Biochemist: Which surface does the binder cover? The target is a predicted rhodanese-like protein from Methanocella, and the design is a minibinder of 82 residues.

Target: MQELQVRRMSIEELKKRMKLEKPFILADARDIDSYDSSHIPGAIPIPVDEVDQLAEGYDRDMDIITYCSSYECTASTAAAKAFLKKGFRNVWDYKGGLQEWQEQGNPLESNK

Starting design: NRELFRLLRKLMKAAPKELKKGASYEVFKELLEEIEENLESEKLKEMLKELERDIKEGKGINKIMMKIVEIYREADRINNEQ

The two are predicted to dock like this:
Amino acid sequence: MQELQVRRMSIEELKKRMKLEKPFILADARDIDSYDSSHIPGAIPIPVDEVDQLAEGYDRDMDIITYCSSYECTASTAAAKAFLKKGFRNVWDYKGGLQEWQEQGNPLESNK
Amino acid sequence: NRELFRLLRKLMKAAPKELKKGASYEVFKELLEEIEENLESEKLKEMLKELERDIKEGKGINKIMMKIVEIYREADRINNEQ
Repeated sequence: MQELQVRRMSIEELKKRMKLEKPFILADARDIDSYDSSHIPGAIPIPVDEVDQLAEGYDRDMDIITYCSSYECTASTAAAKAFLKKGFRNVWDYKGGLQEWQEQGNPLESNK
Repeated sequence: NRELFRLLRKLMKAAPKELKKGASYEVFKELLEEIEENLESEKLKEMLKELERDIKEGKGINKIMMKIVEIYREADRINNEQ
């Protein structure tokens, strides 16, 4: 437990990753209603309390990037730790979250 | 299409557990039919048929799950397209 360290990813690194062809999971760790209202393009909803269930079928070498609302939101770090506990080897926490993404003028998607 | 996304989320949540137990296509049949009924895009219909085939052929759980994610992302992209 105390040995779990979560690597961070900057907004610039996330944007670079989104341009690569290698598949990855962009996990929105907020609740589903928040996801439906607005989310980073390409994100799929993986609320922190559903990580164990939803991640069961993914390759442990899959790149996982988690985010939530803002730097103050802890859900993205918690989700990243849950992925690490399931044996995922490539996990990053995008701590800037939706707030930073929006503040820099980047586009959003919604399911509404 | 809120119903489409509800059904796709239902599939994403059920598939890992069922596939790990060795569930056959029959377990997924009704859900896949409901999803198909909510698809308007020919591309999404083709992707769903590919998913159905992968399940019937017993492809690995990792491949099936990523196909489901791809369908979700494409549905989301279409929903946000004008």

Structural biologist: Binder helices 1 and 4 cover a surface made largely of loops. It includes the target's hydrophobic Ile25, Ile44, Pro45, Leu54 and Tyr58, along with acidic Asp36, Glu50, Glu56 and Glu109. Every structure and outcome here is computed, not measured.

Biochemist: With the start as the working design, what do K20L and N79T do?

Structural biologist: Predicted affinity falls sharply. Binder Lys20 forms a salt bridge with target Glu56, and binder Asn79 hydrogen-bonds to the backbone of target Ser110. Leucine cannot keep that bridge, but the variant has no reliable placement, so the cause is uncertain.

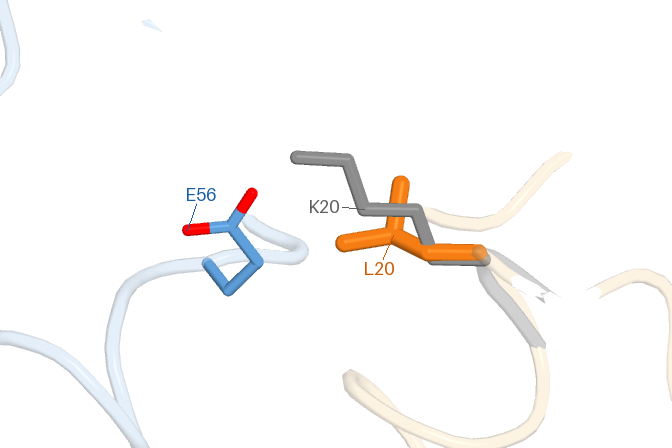
K20L is overlaid on the earlier pose near target Glu56, with the old side chain gray, the new one orange and target residues blue. Only one of the repeated predictions is pictured each time, with dashes for its possible hydrogen bonds; the text follows the consensus of the predictions, so the two can differ.

Biochemist: What about K13I, I64K, D76R and N80Q?

Structural biologist: Predicted binding is greatly reduced. The original Lys13 pairs with target Glu50, Asp76 hydrogen-bonds to target His39, and Asn80 to the backbone of target Ser110, while Ile64 has no steady contact. The new complex is too uncertain to show what replaces these interactions.

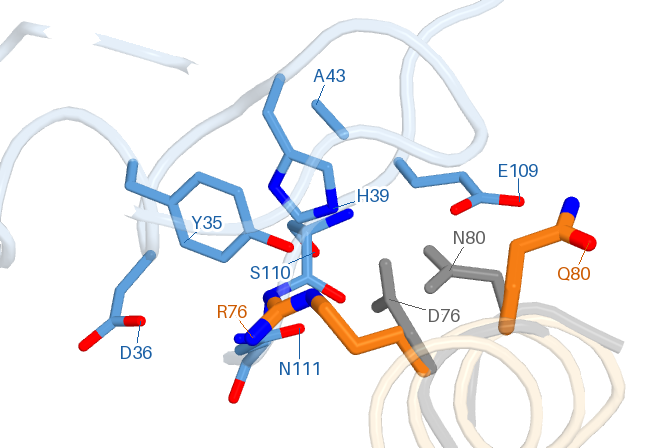
D76R and N80Q are overlaid on the earlier pose near target His39, Glu109 and Ser110.

Biochemist: And P16R, M65R, R73E and R77M?

Structural biologist: They are predicted to impair binding severely. No dependable pose emerges. Possible costs include putting charge where binder Met65 lies against target Gly57 and Tyr58, and losing binder Arg73's hydrogen bonds to the backbone of target Phe24 and Gly42.

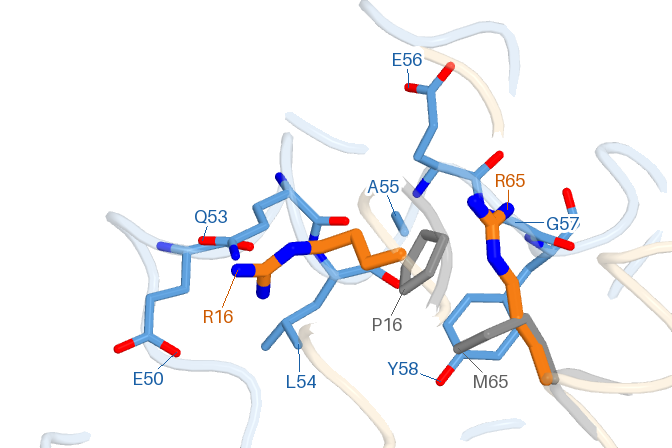
P16R and M65R are overlaid on the earlier pose near target Glu56, Gly57 and Tyr58.

Biochemist: How do R9F and R73F fare?

Structural biologist: Predicted affinity falls steeply. Binder Phe9 gains contact with target Pro47 and Leu54 but gives up the salt bridge to Asp36. Binder Phe73 rests on target Gly42 and Ile44 without arginine's hydrogen bonds. Binder Met66 also loses target Ile25 and Tyr58, so the rings may disturb packing elsewhere.

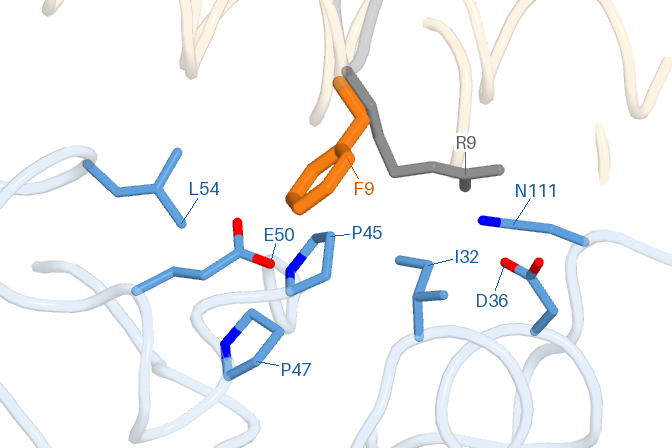
R9F is shown with target Ile32, Asp36, Pro45, Pro47 and Leu54.

Biochemist: What happens with R9Q, K13R, K20T and N79F?

Structural biologist: Predicted binding is much reduced. These mutations alter the residues bridging to target Asp36, Glu50 and Glu56, and the amide bonded to target Ser110. Losing positive charge beside an acidic surface may matter, though the new contacts cannot be assigned.

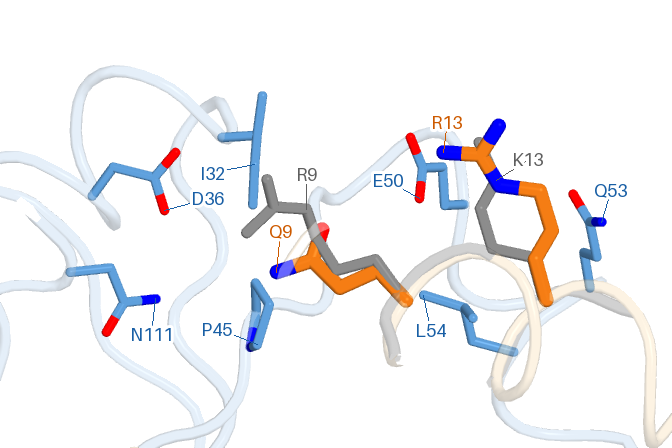
K13R and R9Q are overlaid on the earlier pose near target Asp36, Glu50 and Gln53.

Biochemist: What about M66V with R73A?

Structural biologist: The pair is predicted to impair binding heavily. Binder Met66 reaches target Ile25, Tyr58 and Met62. Valine may be too short for that, and alanine cannot make arginine's side-chain hydrogen bonds, but there is no trustworthy pose to confirm either explanation.

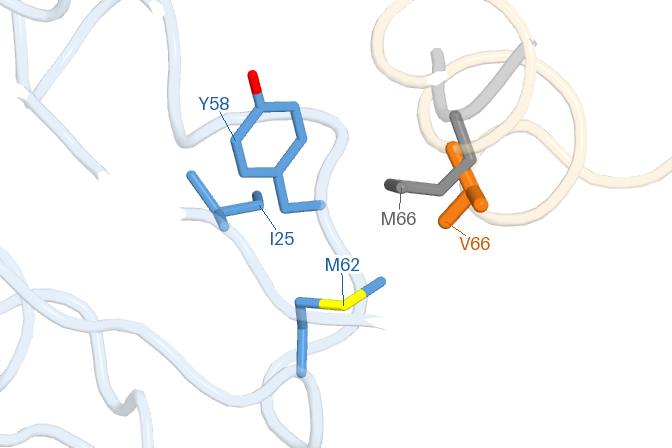
M66V is shown with target Ile25, Tyr58 and Met62.

Biochemist: And V69F, R73M, D76M and N80R?

Structural biologist: Predicted affinity falls a long way, and the binder's placement is unresolved. Phenylalanine might crowd the space binder Val69 occupies among target Ile25, Ile44 and Tyr58. Both methionines also replace hydrogen-bonding side chains.

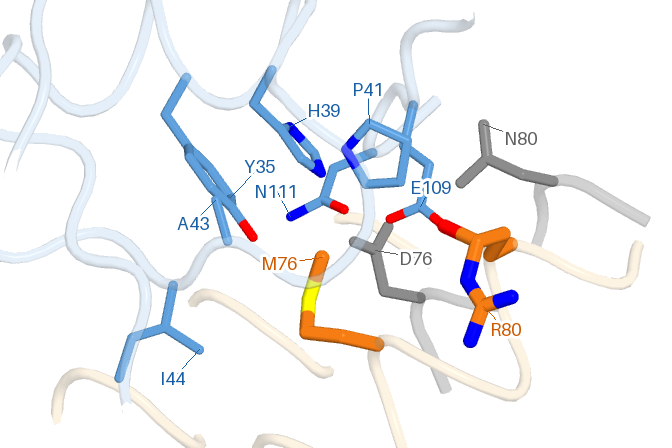
D76M and N80R are shown with target Tyr35, His39 and Glu109.

Biochemist: What does F5H do alone?

Structural biologist: Predicted binding is improved, and this becomes the working design. Like phenylalanine, histidine lies against target Asn111, but its polar ring adds a hydrogen bond, which plausibly helps. Meanwhile binder Tyr72 loses its own bond to that asparagine, and binder Arg2 gains contact with target Lys112.

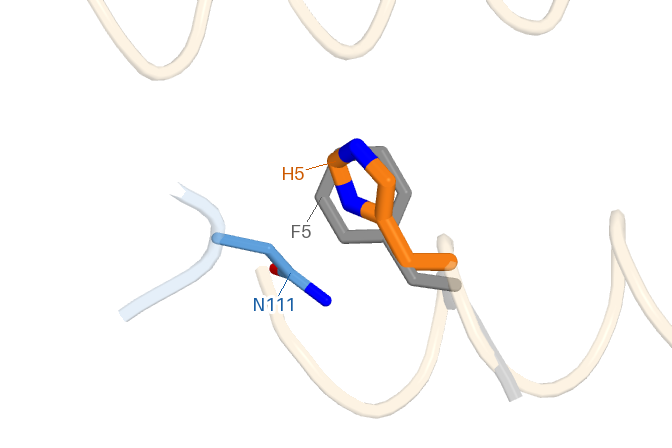
F5H is shown with target Asn111.

Biochemist: On that design, what do R2Q and K20L do?

Structural biologist: Predicted affinity falls sharply. They replace the arginine touching target Lys112 and the lysine paired with target Glu56, and no reliable pose results. Both variants containing K20L fare badly, suggesting the salt bridge matters, although neither isolates it.

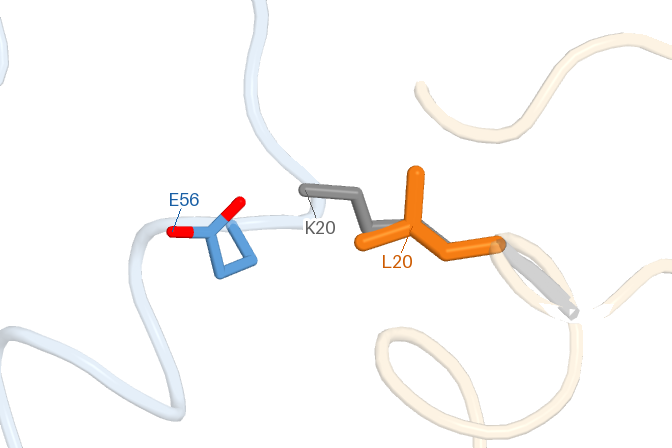
K20L is overlaid on the earlier pose beside target Glu56.

Biochemist: How about K13L with D76N?

Structural biologist: Predicted affinity rises, and both are carried forward. Binder Leu13 trades the salt bridge with target Glu50 for packing against it, retaining contact with target Leu54 and a backbone hydrogen bond to Gln53. Binder Asn76 bonds to target Tyr35 instead of His39 and removes a negative charge near target Glu109. Better packing, less repulsion or both could explain the gain.

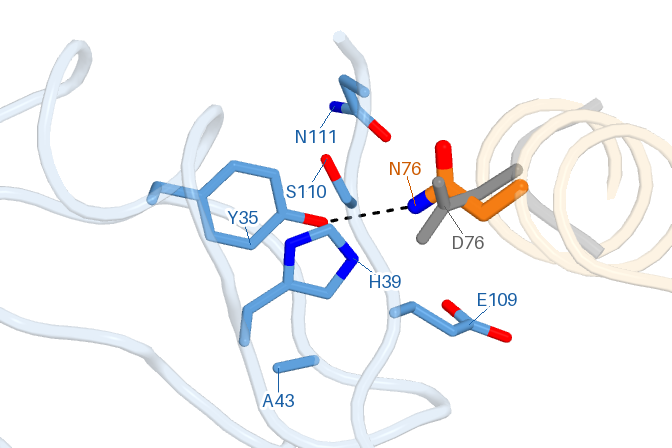
D76N is shown with target Tyr35, His39 and Glu109.

Biochemist: What does L13A then do?

Structural biologist: Predicted binding is reduced, so leucine stays. Alanine only grazes target Leu54 and loses the contacts with Glu50 and Gln53. Binder Arg9 also loses the salt bridge it now makes with target Glu50 in the working design. Position 13 seems to need a longer side chain.

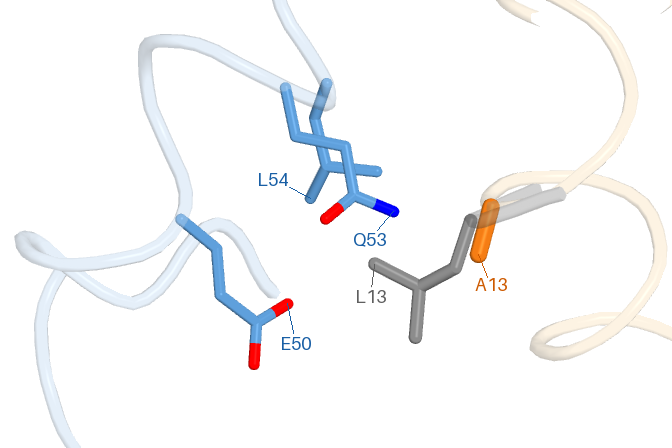
L13A is shown with target Glu50, Gln53 and Leu54.

Biochemist: What about H5Y, P16V, V69A and R73I?

Structural biologist: Together they are predicted to improve binding, and all enter the working design. Binder Tyr5 touches target Asn111 without histidine's hydrogen bond. Binder Val16 meets target Leu54 and Glu56, where proline meets Glu56 and Gly57. Binder Ala69 keeps only target Ile44, while Ile73 exchanges hydrogen bonds to the target backbone for packing against Gly42 and Ile44. Elsewhere, binder Arg9 gains target Pro45, and binder Leu13 loses its bond to target Gln53. A better hydrophobic fit may outweigh the lost bonds, but no single mutation can take credit.

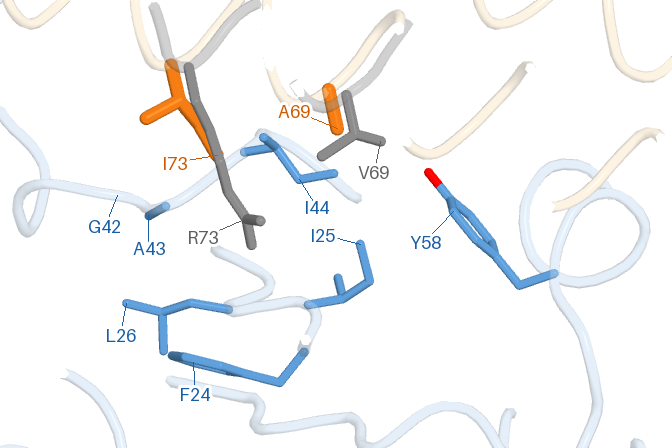
R73I and V69A are shown with target Phe24, Ile25, Gly42, Ile44 and Tyr58.

Biochemist: And K20R, A69S, R77V and N80Q?

Structural biologist: Predicted binding is essentially unchanged, so the working design stands. Binder Arg20 loses the salt bridge to target Glu56, while Ser69 swaps contact with target Ile44 for a hydrogen bond to target Tyr58. Binder Gln80 preserves asparagine's contacts, and position 77 remains peripheral. Helix 1 also loses some packing, so gains and losses may cancel.

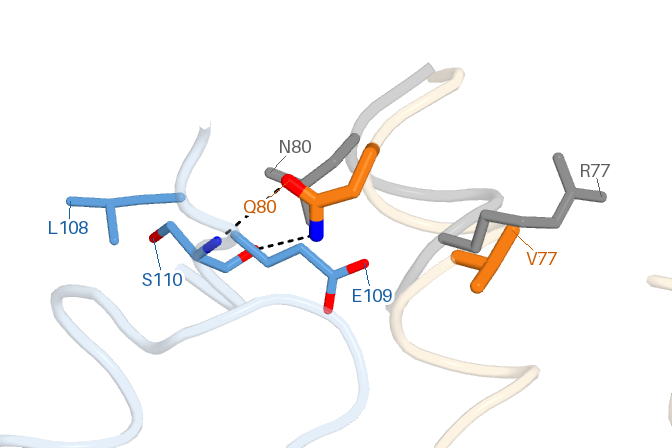
N80Q and R77V are shown with target Leu108, Glu109 and Ser110.

Biochemist: How do V16L and Y72F fare?

Structural biologist: Predicted affinity falls steeply, and the binder shifts. Its residue 16 leaves target Leu54 and Glu56 and merely brushes Ile32 and Pro45. Its residue 72 leaves target Tyr35 and Pro45 for a faint contact with Ile44. Either leucine's extra bulk or the missing hydroxyl could upset the fit.

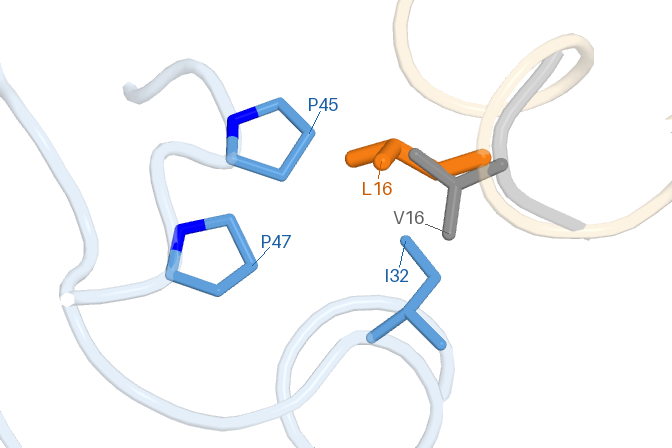
V16L is shown near target Ile32, Pro45 and Pro47, with the old binder overlaid on the new pose.

Biochemist: What about R9K with N80R?

Structural biologist: Predicted binding is greatly reduced. Binder Lys9 keeps the salt bridge to target Glu50 but loses arginine's packing against Ile32 and Pro45. Binder Arg80 gains a salt bridge to target Glu109 but loses the bond to the Ser110 backbone. Charge pairing alone appears insufficient.

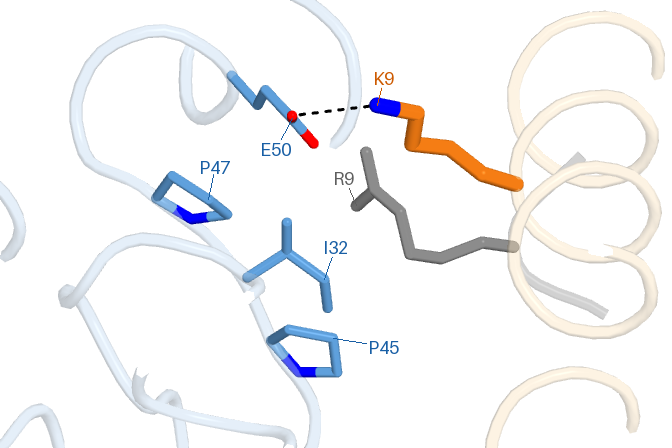
R9K is shown with target Ile32, Pro45 and Glu50.

Biochemist: And N79P with N80H?

Structural biologist: They are predicted to impair binding severely. Both asparagines bond to the backbone of target Ser110, whereas neither replacement holds a steady contact. Binder Asn76 also loses its bond to target Tyr35. Proline may distort the end of helix 4, though its effect is not isolated.

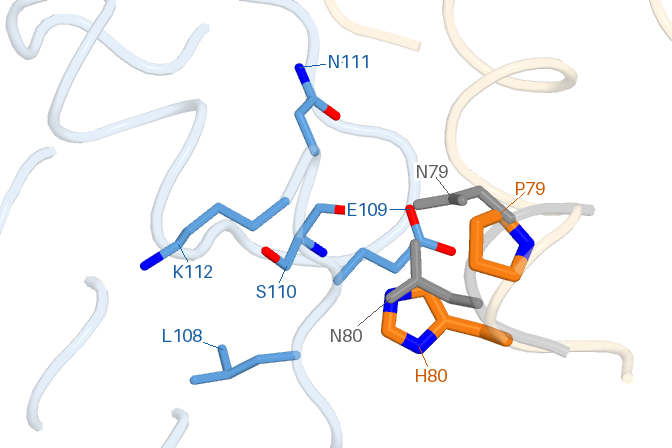
N80H and N79P are shown with target Glu109, Ser110 and Asn111.

Biochemist: What do A69Q and Y72E do?

Structural biologist: Predicted affinity falls by a wide margin, and the pose moves. Binder Gln69 bonds to the backbone of target Phe24 instead of touching Ile44, and binder Glu72 loses the ring's contacts with target Tyr35 and Pro45. Binder Arg9 also parts from target Pro45 and Glu50. This patch may accommodate long polar side chains poorly.

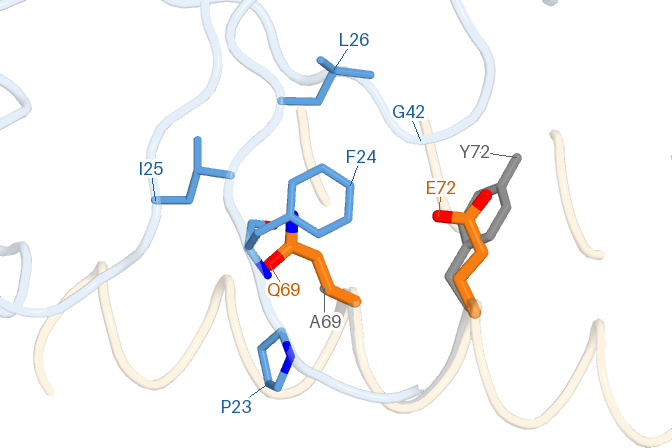
A69Q and Y72E are shown near target Phe24, Ile25 and Gly42, with the old binder overlaid on the new pose.

Biochemist: How about Y5E, R9K, V16I and I73T?

Structural biologist: Predicted binding is much reduced. The replaced side chains lie against target residues including Asn111, Pro45, Leu54 and Ile44, respectively. Several packing sites may suffer at once, but the variant cannot be placed well enough to tell.

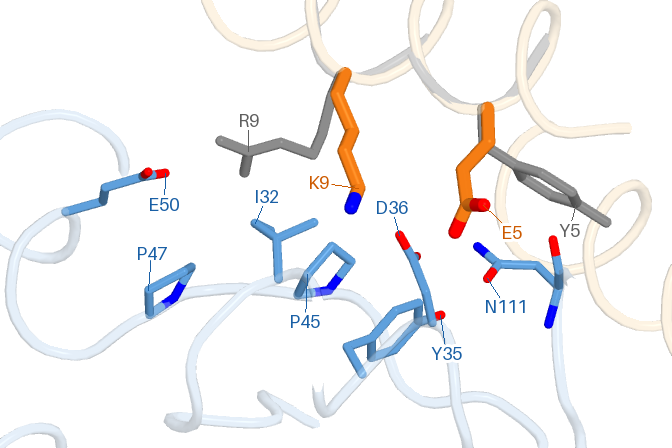
R9K and Y5E are overlaid on the earlier pose near target Ile32, Pro45, Glu50 and Asn111.

Biochemist: What does N76T do?

Structural biologist: Predicted binding is about unchanged, and asparagine stays. Threonine hydrogen-bonds to target Glu109, replacing the working design's bonds to target Tyr35 and His39. A small, neutral polar residue here can apparently use different partners.

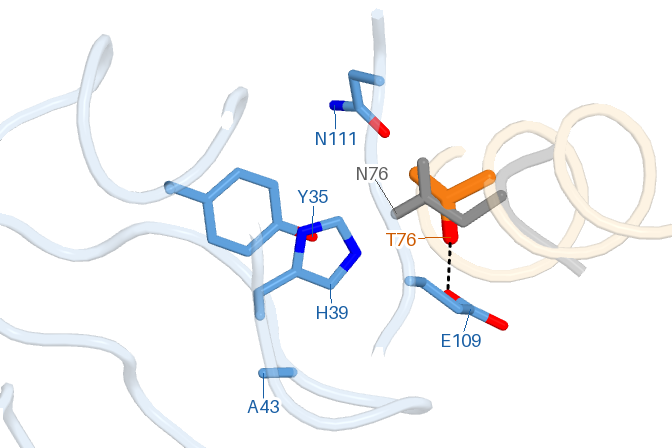
N76T is shown with target Tyr35, His39 and Glu109.

Biochemist: Which design is best overall?

Structural biologist: The one carrying F5Y, K13L, P16V, V69A, R73I and D76N. Its predicted binding is greatly improved over the start, and its interface is modelled with confidence.

Final design: NRELYRLLRKLMLAAVKELKKGASYEVFKELLEEIEENLESEKLKEMLKELERDIKEGKGINKIMMKIAEIYIEANRINNEQ

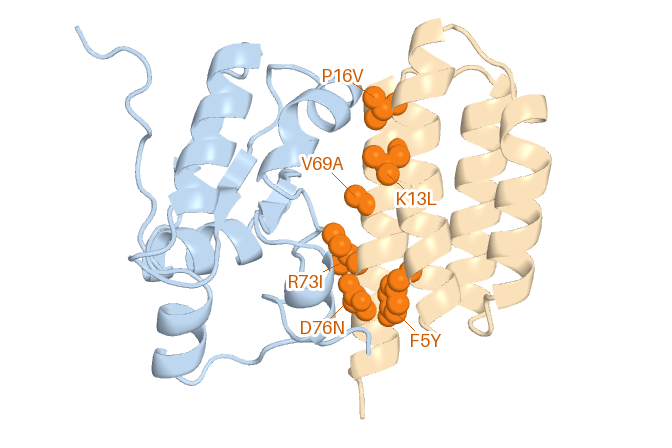
The final complex shows the target in pale blue and the binder in pale orange, with side chains that differ from the start as orange spheres.

Biochemist: So what does this target want from a binder?

Structural biologist: The predictions favor closely fitted hydrophobic contacts bordered by polar ones. On helix 1, that means a ring at position 5 against target Asn111, and arginine at 9 to cover target Ile32 and Pro45 while pairing with Glu50. Leucine at 13 and valine at 16 meet target Leu54. Lysine at 20 pairs with target Glu56, though one variant with arginine there tolerates losing the bridge.

On helix 4, they favor keeping methionines 65 and 66 around target Tyr58, beside binder Ile61 and Asn62, which are never varied. A small residue at 69 and isoleucine at 73 suit target Ile44, and tyrosine at 72 suits target Tyr35 and Pro45. Position 76 suits a neutral polar side chain, and amides at 79 and 80 hold the backbone of target Ser110.

The predictions argue against alanine at 13 and, less directly, against leucine at 20, added bulk at 16 or 69 beyond valine's size, proline at 79, and replacing binder Arg9 or Tyr72. Most of these preferences come from combined mutations, so they are less certain for any one position.